Designing a minibinder against a phage XkdN-like protein

The target is a phage XkdN-like protein from Bacillota, and the sequence used may be a single domain of it. The site is mostly helical, with a hydrophobic patch rich in methionine and polar and acidic residues around it. The binder is a helical protein of 76 residues. Every structure and binding outcome here is a computed prediction, and none has been measured.

Target sequence: MDTDKKKLLADFSHRALQRLRDKKIPKRQTLHIPSMDMDLTIRSLDYGEIMECMTLEDNGDIKRSDKYSIYLAAVEPSLRDTAKEVMAMEAELPPEDRELKEPLDIVNMFDLSEITQISTAIMELSGAMNGKVTVVEDLKK

Starting binder: MSEEELEIIFKNFKVKVAFVAMKYRNGEREAYKKVARKSLIRRIYEALKILAKEVDDPRWKELYELLKELIEDAEQ

Predicted starting complex, target first:
Amino acid sequence: MDTDKKKLLADFSHRALQRLRDKKIPKRQTLHIPSMDMDLTIRSLDYGEIMECMTLEDNGDIKRSDKYSIYLAAVEPSLRDTAKEVMAMEAELPPEDRELKEPLDIVNMFDLSEITQISTAIMELSGAMNGKVTVVEDLKK
Amino acid sequence: MSEEELEIIFKNFKVKVAFVAMKYRNGEREAYKKVARKSLIRRIYEALKILAKEVDDPRWKELYELLKELIEDAEQ
Repeated sequence: MDTDKKKLLADFSHRALQRLRDKKIPKRQTLHIPSMDMDLTIRSLDYGEIMECMTLEDNGDIKRSDKYSIYLAAVEPSLRDTAKEVMAMEAELPPEDRELKEPLDIVNMFDLSEITQISTAIMELSGAMNGKVTVVEDLKK
Repeated sequence: MSEEELEIIFKNFKVKVAFVAMKYRNGEREAYKKVARKSLIRRIYEALKILAKEVDDPRWKELYELLKELIEDAEQ
């Protein structure tokens, strides 16, 4: 392999390795939530997480998939950690008096319109936009 | 329903339909068919069937026709 080809291989190999490392890092975005006057930082979901959301049974709640995507993607504050804390706060109450029947119910603190908008932002962050692969055509025609 | 509420719903439906379409285009046929058969996508489809006729914005009809094509292919 001549010196020029060896350099091109090395350059591409470094770029490929950096790309593989970068793809393991979830994307992040911070949203302002008016009803709570708070910021919510979301992360991108991977393919398996999106499939889980898209195939979730709604159990009579047509927004359940959107709520679950928010529950998974919220990193600051962590809604998983928030739900755990609130359920601990309610542990002394009779079950019928508890606001959280399950951890996912924490997402109900947001307005319905906000749930829709937050979930949309999560899906967009996770890969709704894809580059188009094209064939390079020969120009000698 | 206000124009703002319709726009919020449209964007939400669009990203979900785009995900299904992307799986179809990428050749992930079993994953794509699994999603297309679920109640989430079916509810979006039934809502689009109504909204494409009732809302005077051609984007709704375009989204409906795309999803209809994807669902019909999934049933083959």

The target's hydrophobic patch includes Y47, I50, M51, M54 and M123. The binder's first helix lays I8, N12, V15, K16 and F19 across the site, while V35 in its second helix and L40 and I41 in its third gather around target M54. Each trial mutates the best design so far, initially the starting binder, and is compared with it.

We begin with E3A, as a result of which predicted affinity holds. Neither glutamate nor alanine makes steady contact with the target from this spot in the first helix. A hydrogen bond from binder E28 to target Y47 disappears at no apparent cost. The mutation is not kept.

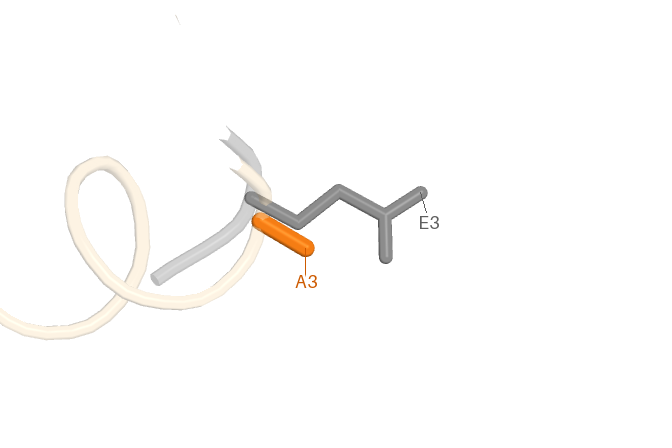
E3A, with no target residue near enough to draw; close-ups show old side chains in gray, new ones in orange and target residues in blue. Dashes in these pictures mark polar contacts in a single prediction; the description keeps to bonds found in a majority of the models.

The binder with I8Y is predicted to be a much weaker hit. Isoleucine packs against target T116 and Q117, whereas the tyrosine variant has no reliable docking position. The ring is probably too bulky for this spot, and isoleucine stays.

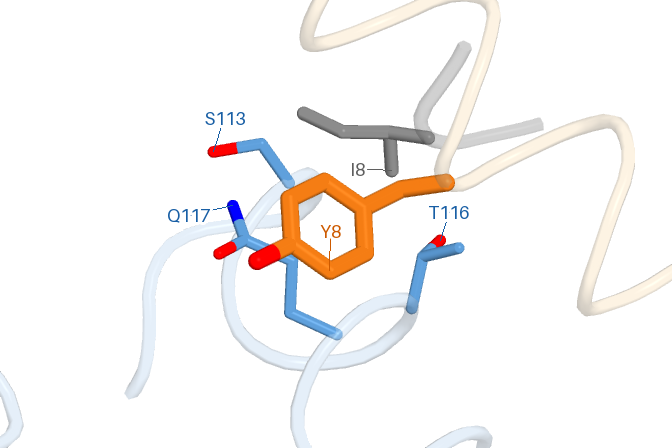
I8Y beside target S113, T116 and Q117.

In the model, L40Y seems highly unfavorable to binding. Leucine rests on target M54 and S65, and with tyrosine the binder cannot be placed with confidence. The space may suit leucine's shape closely, so leucine remains.

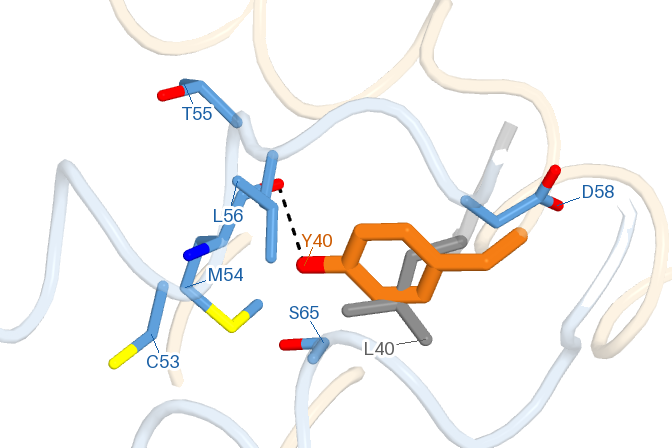
L40Y among target residues including M54, D58 and S65.

The variant with E28K and L40I loses much of its predicted affinity and is dropped. No dependable complex emerges. Lysine reverses the charge of the loop residue that hydrogen-bonds to target Y47, and isoleucine moves the branch of residue 40 nearer the backbone. Either could be responsible.

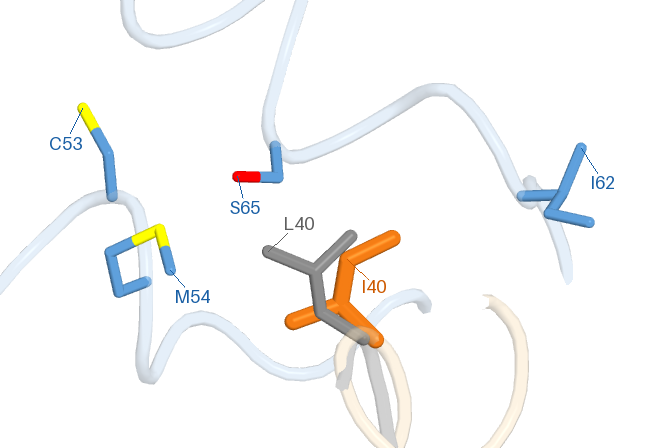
L40I with target C53, M54, I62 and S65.

Incorporating V15E and A31G is expected to reduce affinity sharply, so neither is kept. The binder's placement becomes uncertain. Valine packs on target T120, M123 and E124, where glutamate would bring like charges together. Alanine only grazes target Y47 and M51, but glycine could loosen the second helix. The trial cannot separate these effects.

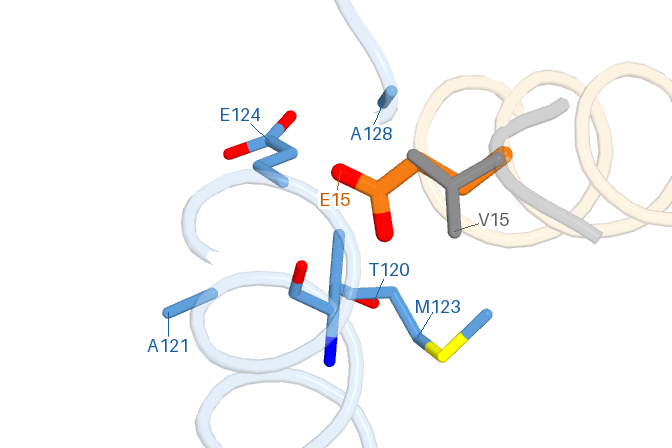
V15E laid onto the earlier design's pose, near target T120, M123 and E124.

If the binder takes on F19Y and K23R, its modelled engagement with the target is preserved. Phenylalanine sits on target Y47, I50, M51 and M54. Tyrosine keeps I50 and M54 and trades the others for M123 and A128, while arginine only brushes the Y47 ring that lysine packs against. The patch appears to accept either aromatic residue, but with no gain the pair is set aside.

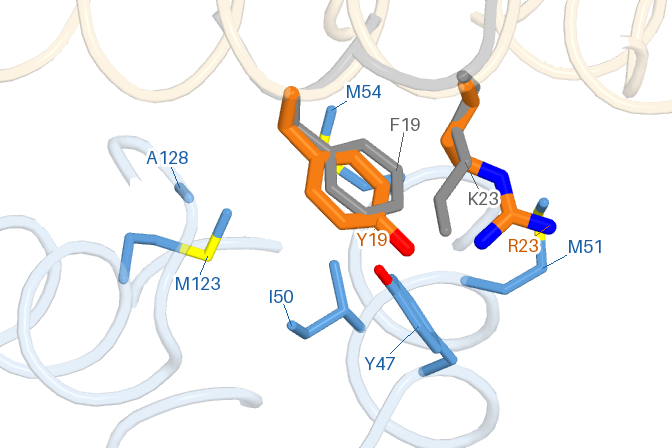
F19Y and K23R with target Y47, I50, M51, M54, M123 and A128.

With K16Y and R43Y, computed affinity falls steeply. No trustworthy pose is found. Binder K16 packs on target M54 and forms a salt bridge with D66, while binder R43 pairs with target D58 and leans on I62. Lost charge or added bulk at either position could explain the fall, and both mutations are discarded.

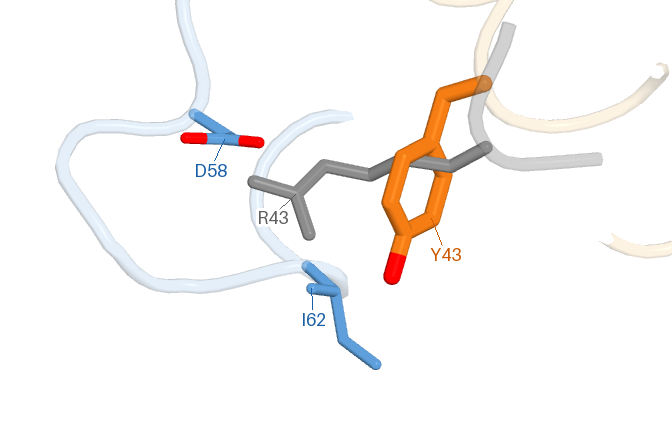
R43Y laid onto the earlier design's pose, beside target D58 and I62.

The binder with Y24R and E30D is a stronger predicted hit. Neither position, in the first and second helices respectively, touches the target steadily before or after, so contacts do not explain the gain. An effect on the binder's own fold or charge is possible. Both mutations enter the best design so far.

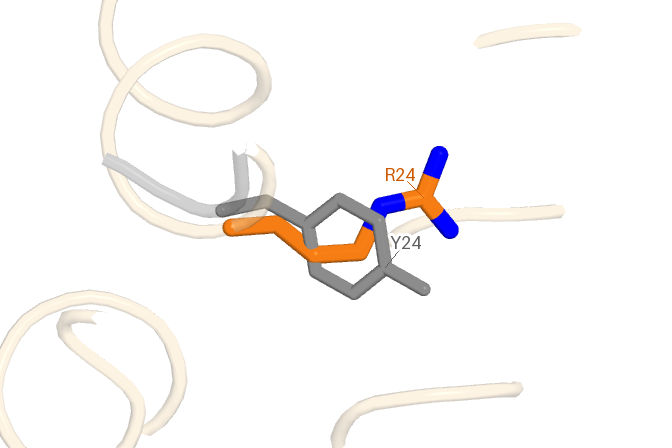
Y24R, with no target residue close enough to draw.

Placed in that design, K11S and L40T appear strongly unfavorable to predicted binding. The model settles on no convincing arrangement. Lysine only skims target T120, so suspicion falls on replacing leucine with a smaller, polar residue against target M54, though neither mutation is tested alone. Neither is kept.

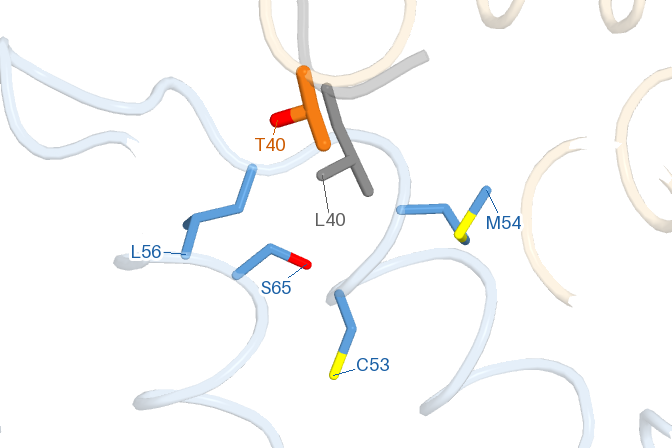
L40T with target C53, M54, L56 and S65.

The K38S variant gains predicted affinity. In the loop between the second and third helices, lysine simply packs on target T55. Serine keeps that contact and adds a hydrogen bond to the backbone of target M54, plausibly because its short side chain holds a hydroxyl at the right distance. Binder K23 shifts from target Y47 to M51, K34 also reaches M51, and M22 meets Y47. Hydrogen bonds from binder E28 to target Y47 and from binder S39 to target D58 are lost. K38S joins the best design so far.

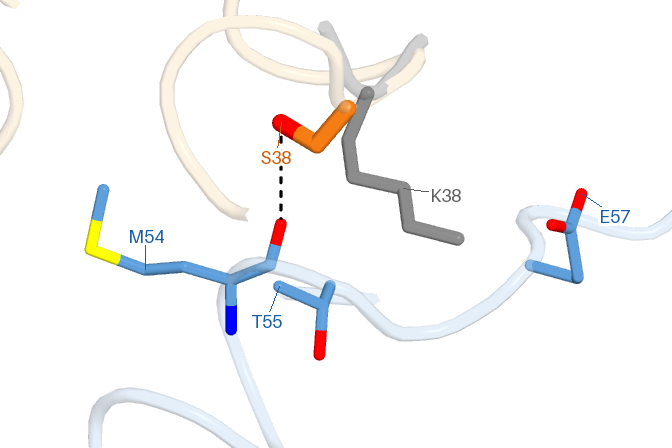
K38S beside target M54, T55 and E57.

Introducing L40P is predicted to reduce affinity. Proline still packs on target M54 and S65, and the hydrogen bonds just lost return, but binder F19 and M22 leave target Y47 and binder K23 moves back to it from M51. Proline may fill leucine's space poorly enough to shift the binder. Leucine is retained.

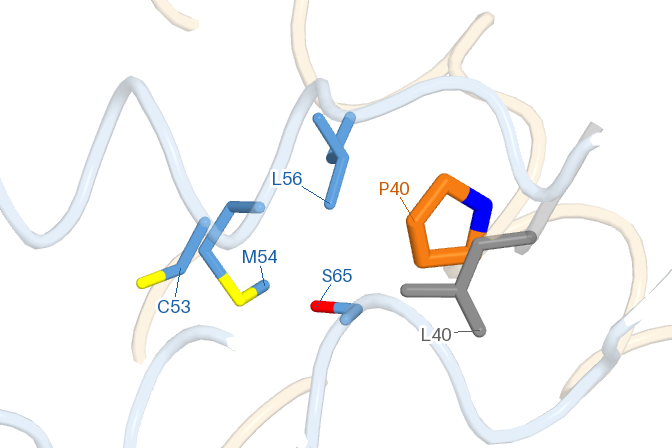
L40P with target C53, M54, L56 and S65.

If the binder takes on I8F and N12Q, its engagement is expected to be severely impaired. Its position on the target is left unresolved. Phenylalanine may crowd target T116 and Q117 as tyrosine seemed to, and the longer glutamine may miss asparagine's hydrogen bond to target T120. The blame cannot be divided, and both are dropped.

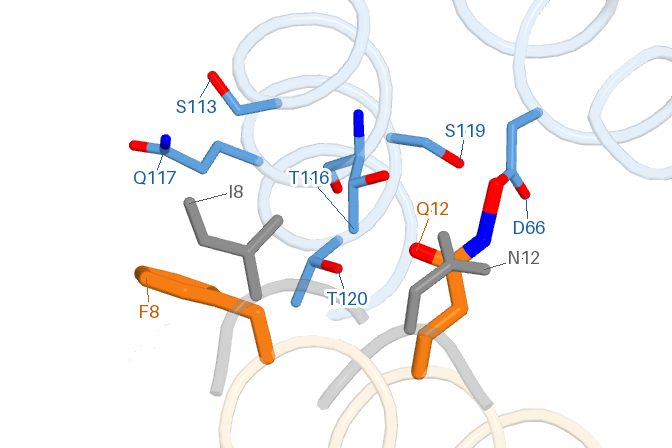
I8F and N12Q near target residues including T116, Q117 and T120.

As a result of A31I and V35I, predicted affinity decreases. Residue 31, by now packed on target M51, also reaches Y47, while residue 35 keeps M51 and M54 but loses T55. Binder F19 comes away from target Y47 and M51, suggesting that extra bulk on the second helix displaces the central ring. The pair is not carried forward.

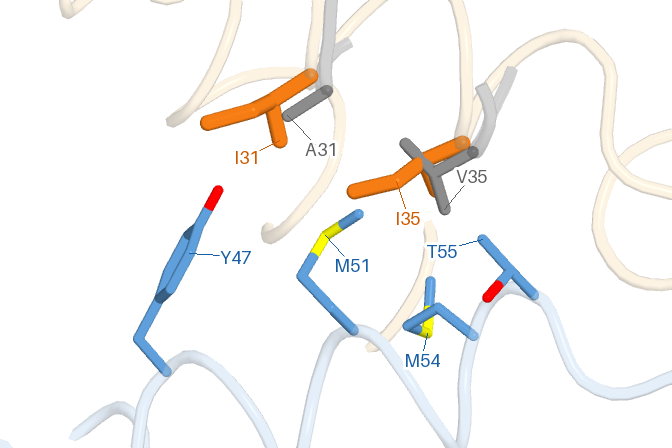
A31I and V35I with target Y47, M51, M54 and T55.

The binder with K23M is a comparable hit in the prediction. Methionine keeps lysine's contact with target M51 and adds Y47, but binder F19 slides from both toward target M123. Hydrophobic contact seems to be redistributed with no net benefit, so lysine stays.

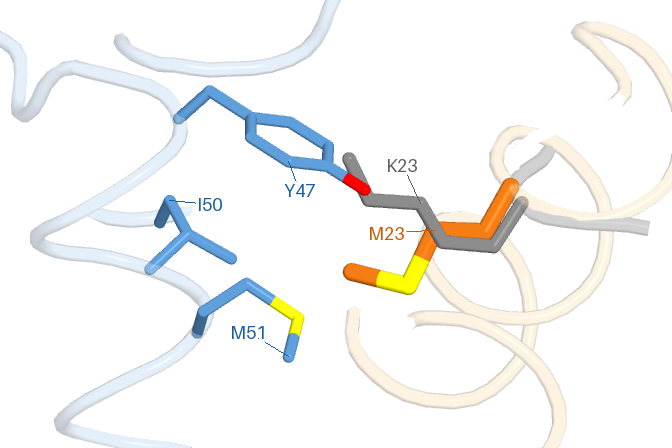
K23M beside target Y47, I50 and M51.

R43M seems inconsequential for modelled binding. Methionine gives up the salt bridge to target D58 and only grazes I62. That bridge therefore looks dispensable, as charge pairs exposed to water often are. With nothing gained, arginine remains.

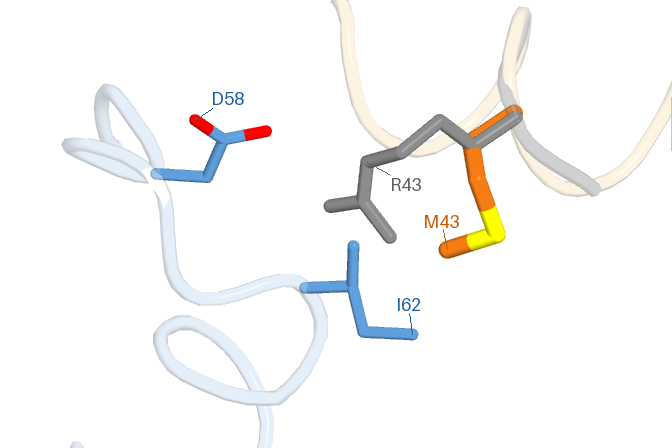
R43M with target D58 and I62.

The I8V variant keeps its predicted affinity. Valine is a carbon shorter than isoleucine yet packs on the same target residues, T116 and Q117. This position appears to tolerate shrinking better than growing. The best design so far is unchanged.

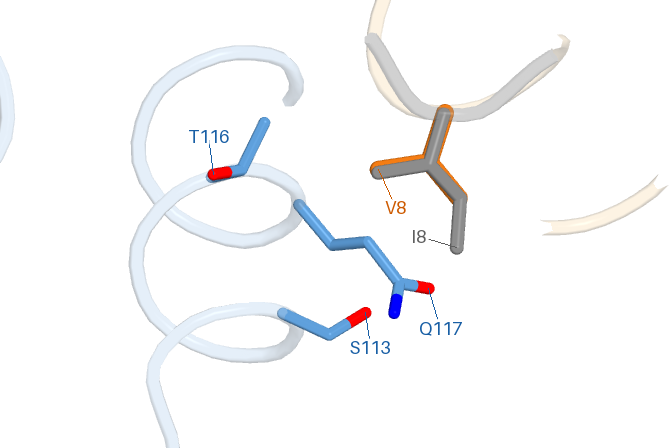
I8V beside target S113, T116 and Q117.

Incorporating K23R and A31V is not expected to alter affinity appreciably. Arginine packs on target Y47 instead of M51, and valine keeps alanine's contact with M51. Modest growth at binder position 31 seems acceptable in this pairing, but neither mutation is adopted.

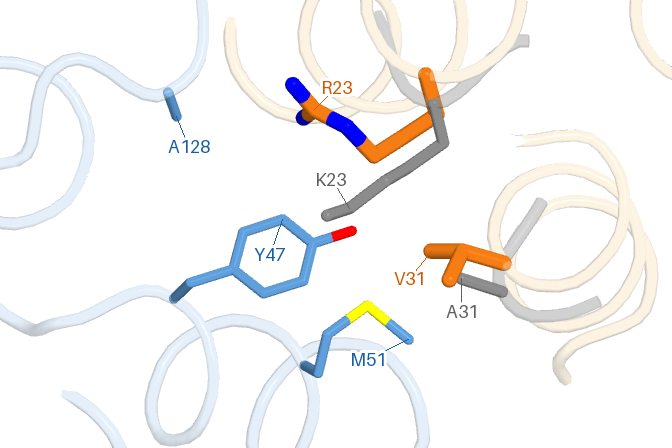
K23R and A31V with target Y47, M51 and A128.

With I8N and K23L, the binder's predicted engagement is preserved. Asparagine retains target Q117 and lets go of T116, whose backbone now hydrogen-bonds to binder N12. Leucine moves from target M51 to Y47. Position 8 apparently need not be hydrophobic, though this pair is also left behind.

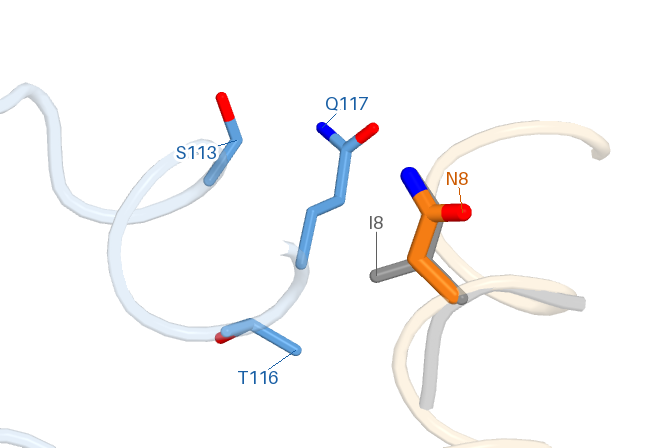
I8N beside target S113, T116 and Q117.

The best design overall carries Y24R, E30D and K38S. It is predicted to bind far better than the starting binder, with a confidently modelled interface.

Final binder: MSEEELEIIFKNFKVKVAFVAMKRRNGERDAYKKVARSSLIRRIYEALKILAKEVDDPRWKELYELLKELIEDAEQ

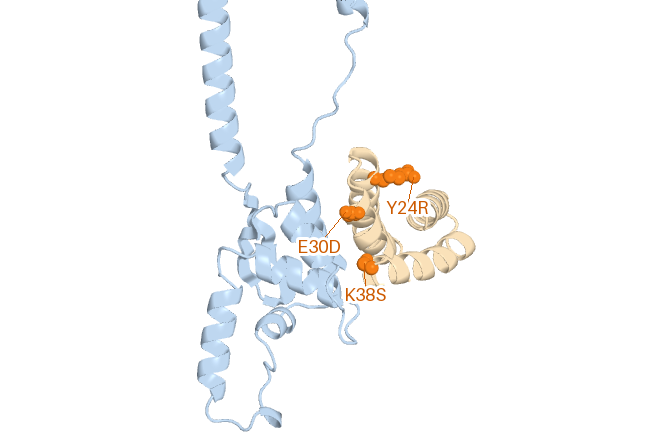
The whole final complex, with the target in pale blue, the binder in pale orange and the side chains that differ from the start as orange spheres.

For this target, the predictions favor a closely fitted hydrophobic cover over M51 and M54: an aromatic ring at binder position 19, leucine at 40, isoleucine at 41 and compact residues at 31 and 35. They favor serine at 38, where it can reach the backbone of target M54. Binder N12, V15 and K16 are worth keeping for their contacts with target T120, M123 and D66, although each was changed only alongside another mutation. Arginine at 24 and aspartate at 30 are favored as a pair, for reasons the contacts do not reveal.

Binder position 8 accepts small or medium side chains, 23 accepts several long or hydrophobic ones, and 43 can do without its charge. The predictions argue against aromatic rings at 8, against enlarging 31 and 35 together, and against replacing L40, since every variant that did so fared worse in the model.